The target is a C-type lectin domain-containing protein from the melanogaster group of fruit flies, possibly just one domain of it.

Target sequence: MISKLTTLSAFLAIISLSAAFQISTRDNDGVAVYLNTPTDPFVKIGDNYFFVESKREINWYDAFEACRQMNADLVAFKDLKEQKLVSQYLVGKKLIDNFWTSGTDFAKQDYFVWFSTGQPVATDLWCKGEPNNAGGIEHCVEFLSNVGLGLNDRNCSLPRGYICQAPQPKTVSFIVW

Starting minibinder sequence: SDFGEPPEGAPTFHAPLPGVETEAELEAAIAANIEQIADIEKERASEQALNIEITVTDPDGTETVYRFRVPPRR

The predicted pose of the binder on its target:
């Protein structure tokens, strides 16, 4: 408690006024002002924040680590509504591709869970006919942003783009008087 | 010291902080937010000391409150 107050106060005393942020328009009543907070590289889609890597293609294990290095996890779609919203975002950005997700069956073959949450992958998220475990080696789950808007099981060693999901963010509120 | 209570109608400023986990990241994010507030409130900040209350709300609803007083700029 005391160290937090001391650290923040010392920091504020030496703040530079130079910043490249945009100012939000404020109501005349002085009600709530929503600051232009940089969220890059994350984008808000529905209720959550996502990072889409479409240019760097890596295997599932490297993708998992890359998301963790960003304080995030490989995406675990909450439900079909969220999956659809993410698909619409990707299509709008012309990112028609395959992306690694958190889904695996590492612990129990053919029983897919989100590795990041431990929860089962809902059956309505899959592309028709998936998962099929072709060749007995498909233990990771990719998201196909255009083809049927769904999940597919794939070989974890294949290079793909990937989607990270940030945890629910902290929020800050300021009162100034 | 006693900060008093904010008057009714005092402006409030809000920001989500996605991907912020460490204390250093939190401090950097708050500093960037304060720069925006300073621009919005620059006439007041030059004329009088300001009281600032900062409430950081974690995803589980836990709140951490910081309060401090900024002297007028010259």
């Amino acid at each position: 408690m005391i160290s937090k107050l001391t650290t923040l106060s010392a920091f504020l005393a030496i703040i530079s006024l130079s910043a490249a942020f945009q100012i939000s328009t404020r109501d005349n009543d002085g009600v709530a002002v929503y600051l232009n907070t940089p969220t890059d590289p994350f984008v808000k889609i529905g209720d959550n924040y996502f990072f889409v890597e479409s240019k760097r293609e890596i295997n599932w294990y490297d993708a998992f680590e890359a998301c963790r290095q960003m304080n995030a996890d490989l995406v675990a779609f909450k439900d079909l509504k969220e999956q659809k919203l993410v698909s619409q975002y990707l299509v709008g950005k012309k990112l028609i591709d395959n992306f690694w997700t958190s889904g695996t069956d590492f612990a129990k073959q053919d029983y897919f869970v989100w590795f990041s949450t431990g929860q089962p992958v809902a059956t309505d998220l899959w592309c028709k006919g998936e998962p099929n475990n072709a060749g007995g080696i498909e233990h990771c789950v990719e998201f196909l942003s255009n083809v049927g808007l769904g999940l597919n099981d794939r070989n974890c060693s294949l290079p793909r783009g990937y989607i990270c999901q940030a945890p629910q963010p902290k929020t800050v509120s300021f009162i100034v008087w | 010291s006693d900060f008093g209570e904010p008057p009714e109608g005092a402006p409030t400023f809000h920001a989500p902080l996605p991907g912020v986990e460490t204390e250093a990241e939190l401090e950097a994010a708050i500093a960037a937010n304060i720069e925006q507030i300073a621009d919005i409130e620059k006439e007041r900040a030059s004329e009088q000391a300001l009281n600032i209350e900062i409430t950081v709300t974690d995803p589980d609803g836990t709140e951490t409150v910081y309060r401090f007083r900024v002297p007028p700029r010259r």

All structures and binding effects here are inferred by computation; none has been observed.

Do the binder changes R44I and Y66I push affinity up or down? Down, by prediction. In the starting design, R44 hydrogen-bonds from the second helix to the backbone of the target's V176, and Y66, on the third strand, lies against the target's K4, L5 and L8. Isoleucine offers neither a side-chain hydrogen bond nor a broad ring, so either loss could matter. The variant has no reliable pose, and the start remains the incumbent, the best design so far.

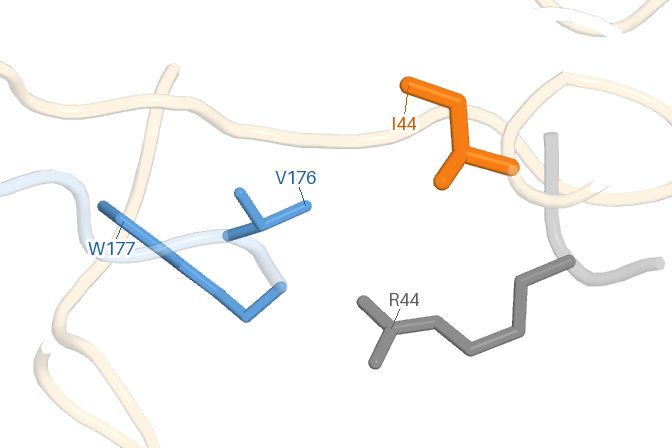
R44I near the target's V176 and W177, overlaid on the earlier pose, with the old side chain gray, the new one orange and target residues blue. The close-ups each come from a single predicted structure, whose polar contacts are dashed; the text follows the consensus of the predictions, so the two can differ.

What do E27N and P59K do to the interaction with the target? They are predicted to loosen it. E27, in the binder's first helix, only grazes the target's T7 and F11, while the loop residue P59 rests on the target's Q168 and P169. A flexible lysine may unsettle a turn that proline holds in shape, but with no dependable pose the two changes cannot be separated. Both are dropped.

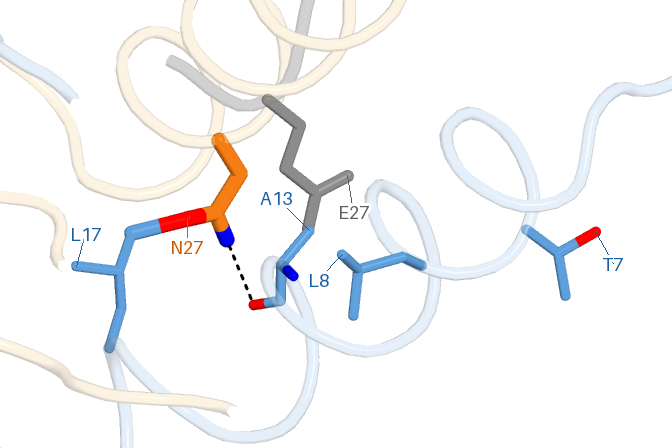
E27N with the target's T7, L8, A13 and L17.

What is the verdict on F3L and E25L: tighter, looser or the same binding? About the same, as modelled. The binder's F3 trades its backbone hydrogen bond to the target's W177 for a faint touch, and position 25 goes from brushing the target's N71 to no lasting contact. New contacts from the binder's L17 and V20 may compensate. The incumbent stays.

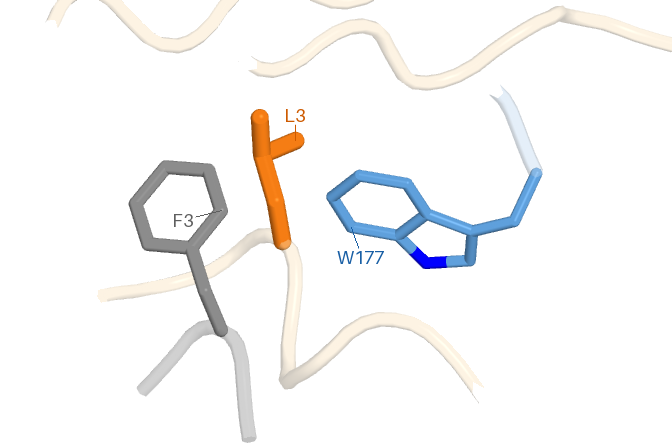
F3L beside the target's W177.

Which way does G9K move affinity? Neither way, the prediction suggests. The binder's loop glycine hardly reaches the target's D29 and G30, whereas lysine settles against D29, though without a salt bridge. Elsewhere, contacts made by the binder's N33, R44 and L50 disappear, including R44's hydrogen bond, which therefore seems dispensable. The change is not kept.

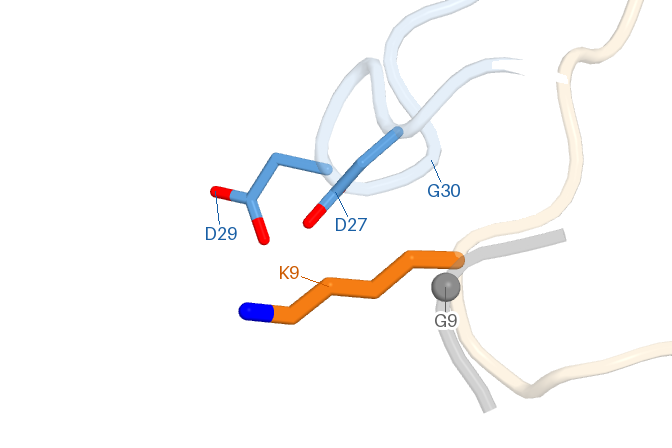
G9K with the target's D27, D29 and G30.

How do V20I and E53K affect the interaction? They loosen it, according to the model. The binder's loop position 20 skims the target's K170 either way, and position 53, on the second strand, keeps its backbone pairing with the target's I175 and its packing on W177. However, the pose moves, and the binder's first strand loses contacts with the target's A32, V33 and L35. That may be the cost, though the local contacts do not reveal which change causes it. The incumbent holds.

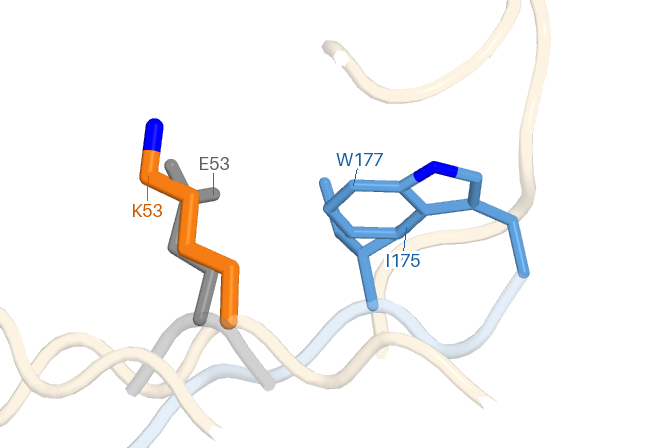
E53K with the target's I175 and W177.

Is binding tighter, looser or the same with I34L and R44L? Looser, by prediction, and no trustworthy pose emerges. In the incumbent, I34 on the first helix leans on the target's L12, and R44 bonds to the backbone of the target's V176. Both variants with a hydrophobic residue at 44 fare worse, hinting that this position prefers a polar one, but each carries another change. Neither leucine is kept.

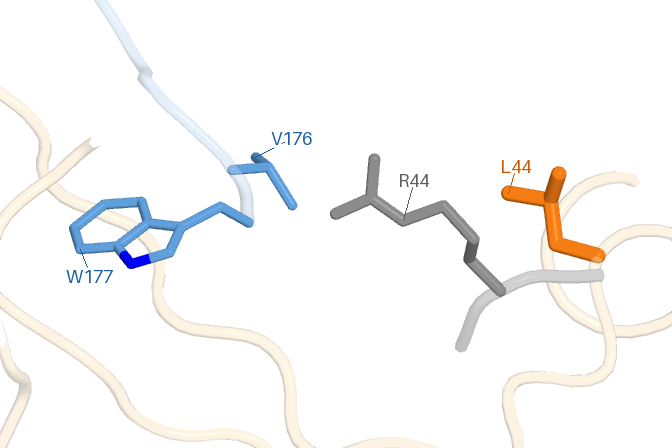
R44L near the target's V176 and W177, overlaid on the earlier pose.

Would you expect D58K and T64Y to raise affinity or lower it? They are predicted to lower it sharply. D58, on the binder's second strand, forms a salt bridge with the target's K170, while T64, on the third, has no stable target contact. Lysine at 58 would turn attraction into repulsion, the likeliest explanation, although the bulky tyrosine may contribute. The variant cannot be placed with confidence and is discarded.

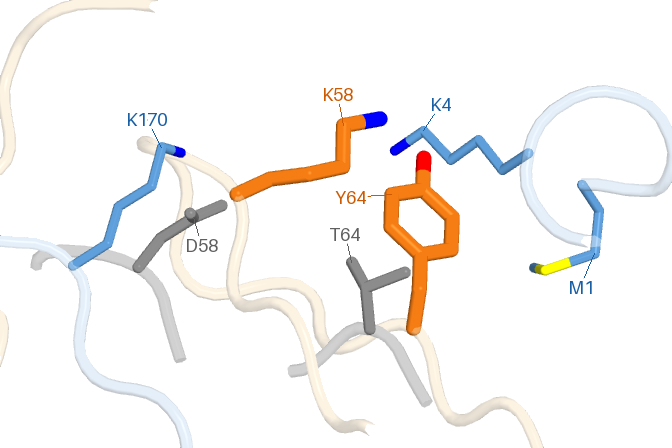
D58K and T64Y with the target's M1, K4 and K170, overlaid on the earlier pose.

What happens to the interaction with T12M and I34W? Nothing notable; in the model it holds. On the binder's first strand, methionine preserves T12's backbone pairing with the target's V31 and V33 and its contact with I175, and also reaches N28 and S173. As the pose shifts, position 34 moves from the target's L12 to F174, and the binder's I52 leaves the target's V176. The extra bulk brings no net gain, so the incumbent stays.

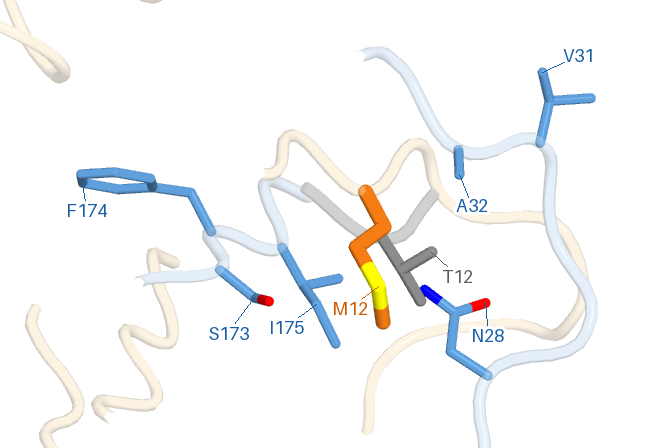
T12M with the target's N28, V31, A32, S173, F174 and I175.

And T12I alone: tighter, looser or the same? Much the same, as computed. Isoleucine keeps the backbone pairing and the contact with the target's I175, and adds N28. In a shifted pose, the binder's P16 gains the target's T37, while the binder's P18 loses its packing. Position 12 appears to contribute mainly through its backbone, which would explain its tolerance. Threonine is retained.

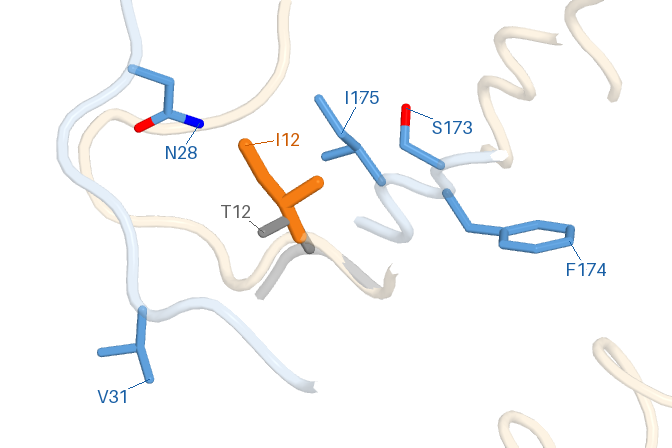
T12I with the target's N28, V31, S173, F174 and I175, the old binder overlaid on the new pose.

Do P7R and P18L send affinity up or down? Up, in the prediction. The binder's P7 packs on the target's W177, which arginine scarcely touches. In the loop after the first strand, leucine at 18 keeps proline's contacts with the target's T39 and Y49 and exchanges P169 for F42. A longer hydrophobic side chain plausibly suits that aromatic patch, but neither change is tested alone. The binder's E5 and P16 also gain contacts, while N33 and R44 lose hydrogen bonds. This variant becomes the incumbent.

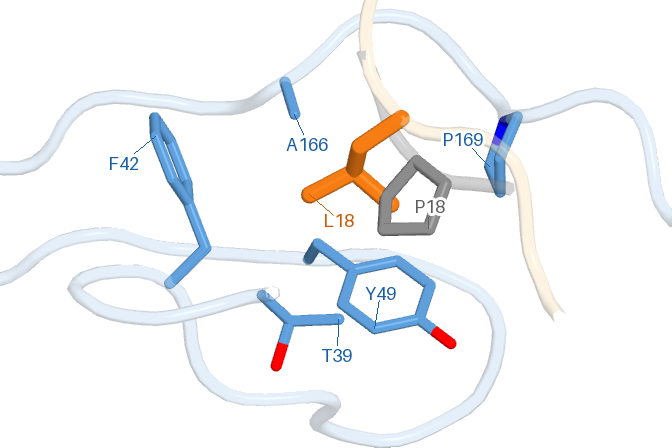
P18L with the target's T39, F42, Y49, A166 and P169.

What do P11V and F68E do to the interaction? Little, the model suggests. Valine preserves the backbone hydrogen bond between binder position 11 and the target's V176, while glutamate at 68, on the third strand, gives up phenylalanine's packing on the target's L12. The pose shifts, and gains along the target's V172, V176 and W177 may balance losses at S173, F174 and W177. The incumbent is unchanged.

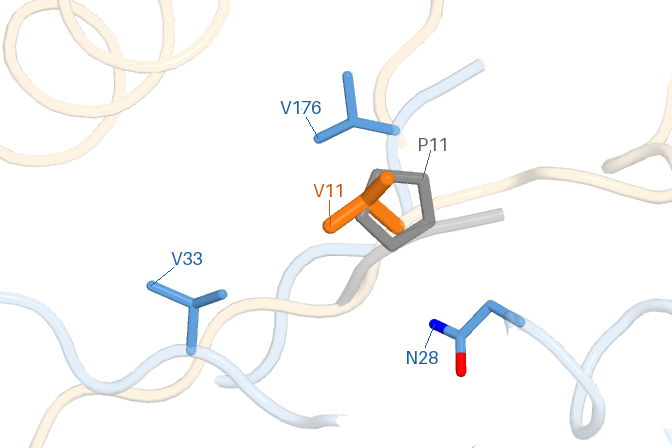
P11V with the target's N28, V33 and V176, the old binder overlaid on the new pose.

How would you judge P16E: tighter, looser or the same binding? Much tighter, by prediction. Proline at this position in the binder's first strand merely rests on the target's T37. Glutamate forms a salt bridge with the target's K44, hydrogen-bonds to Y49 and packs on P169, while its backbone bonds to T37. A carboxylate that meets both a positive charge and a hydroxyl probably explains the gain, which comes despite contacts lost by the binder's F3, L17 and I30. This single change joins P7R and P18L in the new incumbent.

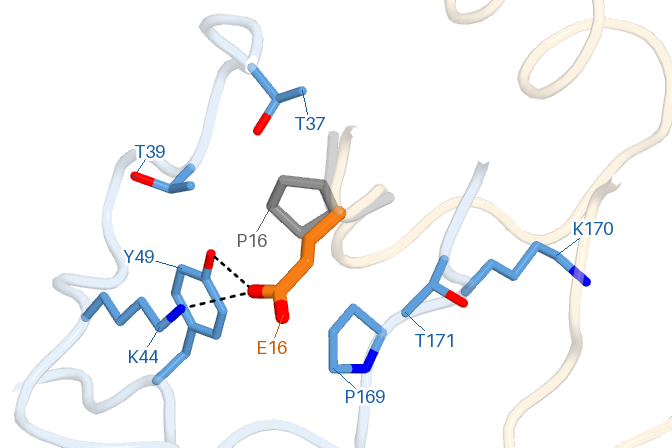
P16E with the target's T37, T39, K44, Y49, P169, K170 and T171.

Does A31F push affinity up or down? In neither direction, as modelled. Alanine in the binder's first helix lightly touches the target's F11 and I15, and phenylalanine packs on L8 instead. More hydrophobic contact with this N-terminal stretch of the target seems to earn little, and the change is left behind.

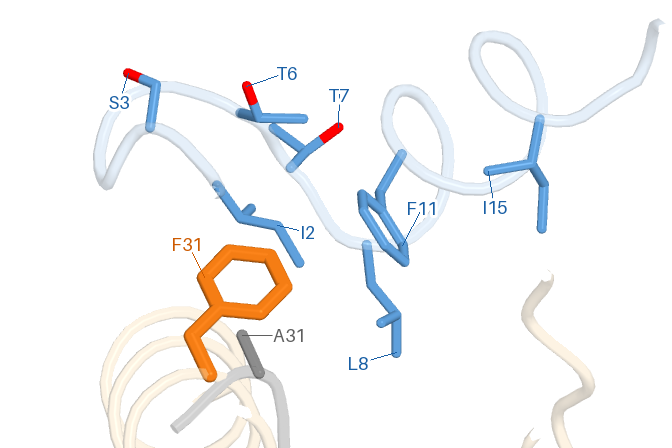
A31F with the target's I2, S3, T6, T7, L8, F11 and I15.

What effect does E5R have on the interaction? It is predicted to loosen it. Either residue in the binder's opening loop makes a backbone hydrogen bond to the target's W177, and the binder's T12 and I34 even gain packing. The contacts do not explain the decline. Reversing the charge may be unfavorable near the target's negatively charged C-terminus or within the binder, but that is conjecture. E5 stays.

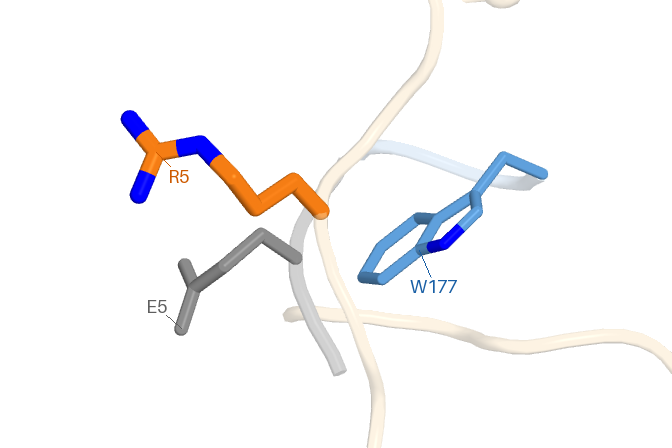
E5R beside the target's W177.

What is your call on P11V and H14F: tighter, looser or the same? Far looser, as computed. The binder's H14 pairs through its backbone with the target's V33 and L35 and packs on A32 and Y34. In the altered pose, phenylalanine lies against the target's I15 instead, while the binder's positions 11 and 16 lose their backbone bonds. Since P11V appears earlier without overall harm, H14F is the stronger suspect, perhaps because its purely hydrophobic ring favors another arrangement. The incumbent stands.

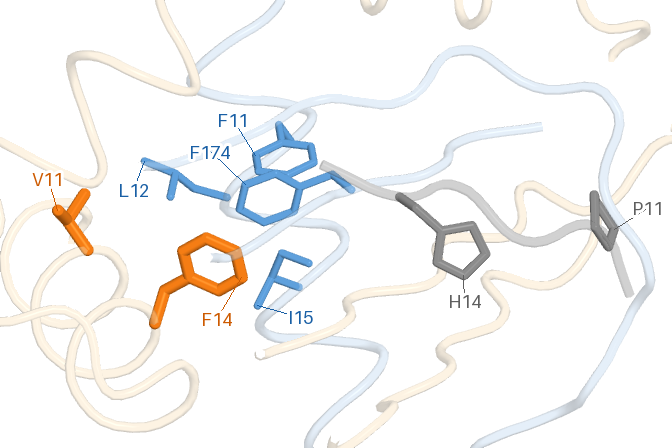
H14F and P11V with the target's F11, L12, I15 and F174, the old binder overlaid on the new pose.

Where do H14P and E27R take affinity, up or down? Steeply down, the model predicts. Proline lacks the backbone NH needed for regular strand pairing, and binder position 14 loses the target's V33 and L35, only brushing V172 and S173. Arginine at 27 gives up glutamate's packing on the target's T7 and F11. The pose moves, and the binder's F13 comes away from the target's L35 and F174. Both replacements of H14 thus coincide with a disrupted first strand, though neither is isolated. This variant is dropped.

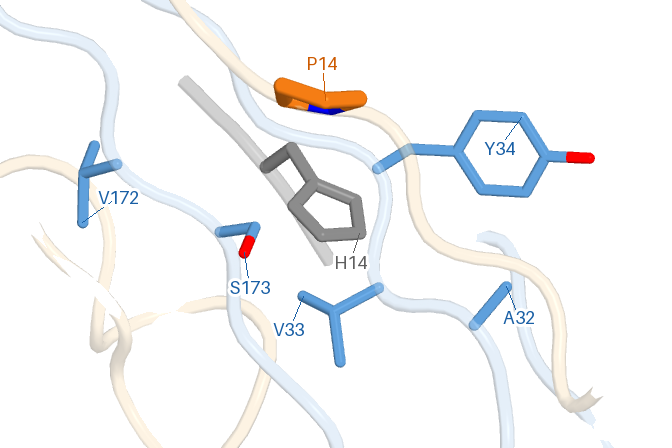
H14P with the target's A32, V33, Y34, V172 and S173.

What becomes of the interaction with A49I and R74K? It holds about steady in the prediction. The binder's loop position 49 just grazes the target's W177 with either side chain, and its terminal position 74 has no persistent contact. The pose shifts and the binder's F3 regains its bond to W177, but these peripheral positions seem to matter little. Neither change is adopted.

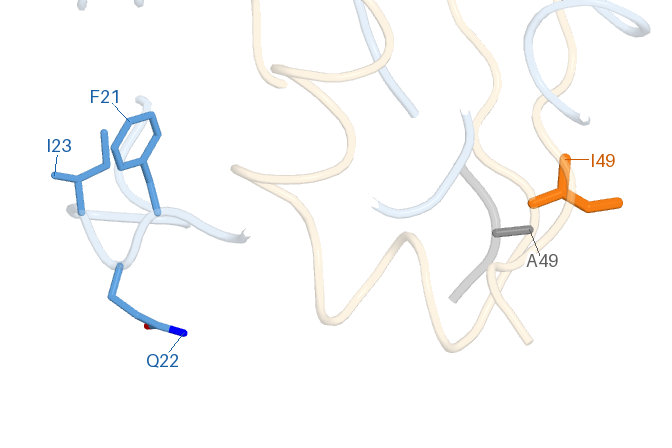
A49I with the target's F21, Q22 and I23.

What is the verdict on N33L and F68E: tighter, looser or the same binding? Tighter, as modelled. Position 33 in the binder's first helix packs on the target's L35 and F174 before and after, and leucine plausibly suits these greasy neighbors better than a polar amide that no longer bonds to the target's T37. At 68, packing on the target's L8 and L12 gives way to a slight touch on I2 as the pose shifts. F68E brings no gain alongside P11V, which points toward N33L without proving it. Both changes enter the incumbent.

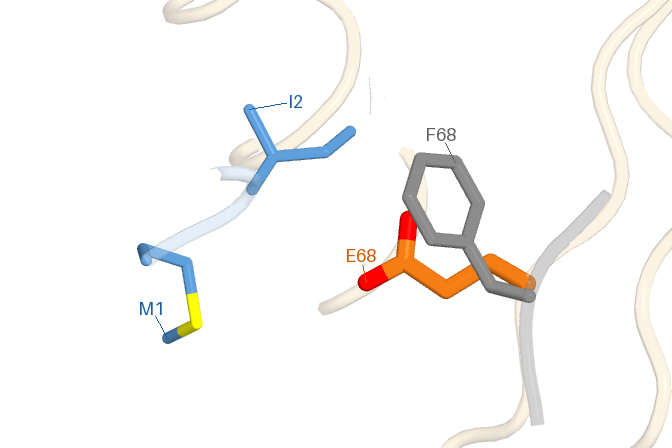
F68E with the target's M1 and I2, the old binder overlaid on the new pose.

The best design overall carries P7R, P16E, P18L, N33L and F68E, and is predicted to bind far better than the start, with a confidently modelled interface.

Final sequence: SDFGEPREGAPTFHAELLGVETEAELEAAIAALIEQIADIEKERASEQALNIEITVTDPDGTETVYRERVPPRR

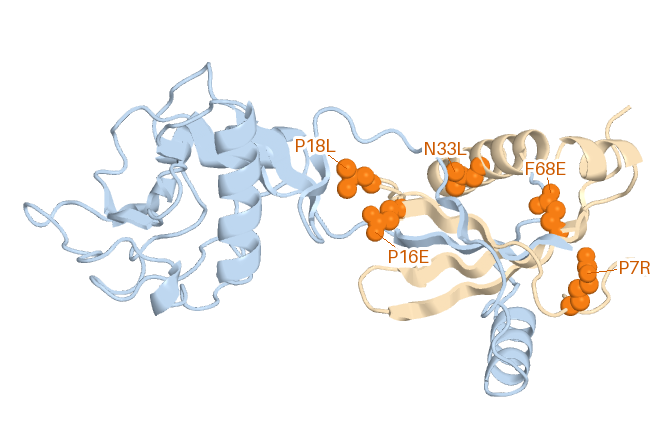
The whole final complex, with the target pale blue, the binder pale orange and the side chains that differ from the start as orange spheres.

What does this target want from a binder? The predictions favor strand pairing on both sides of its C-terminal segment, K170 to W177. Binder residues 11 to 17 run along one side and also pair with the target's V33 and L35, while residues 51 to 57 run along the other. Hydrophobic side chains at binder positions 13, 33, 37, 50, 52, 54 and 56 cover the target's L35, V172, F174 and V176.

The clearest predicted gain comes from glutamate at binder position 16, facing the target's K44 and Y49. With less direct evidence, the predictions also favor leucine at 18 against the target's F42 and Y49, leucine at 33, histidine at 14 and aspartate at 58 opposite the target's K170.

They argue against arginine at binder position 5 and, from paired changes only, against phenylalanine or proline at 14, lysine at 53, 58 or 59, and hydrophobic residues at 44. Extra bulk at 12, 31, 34 or 49 brings no predicted benefit, so matching the target's local chemistry appears to count for more than simply adding contact.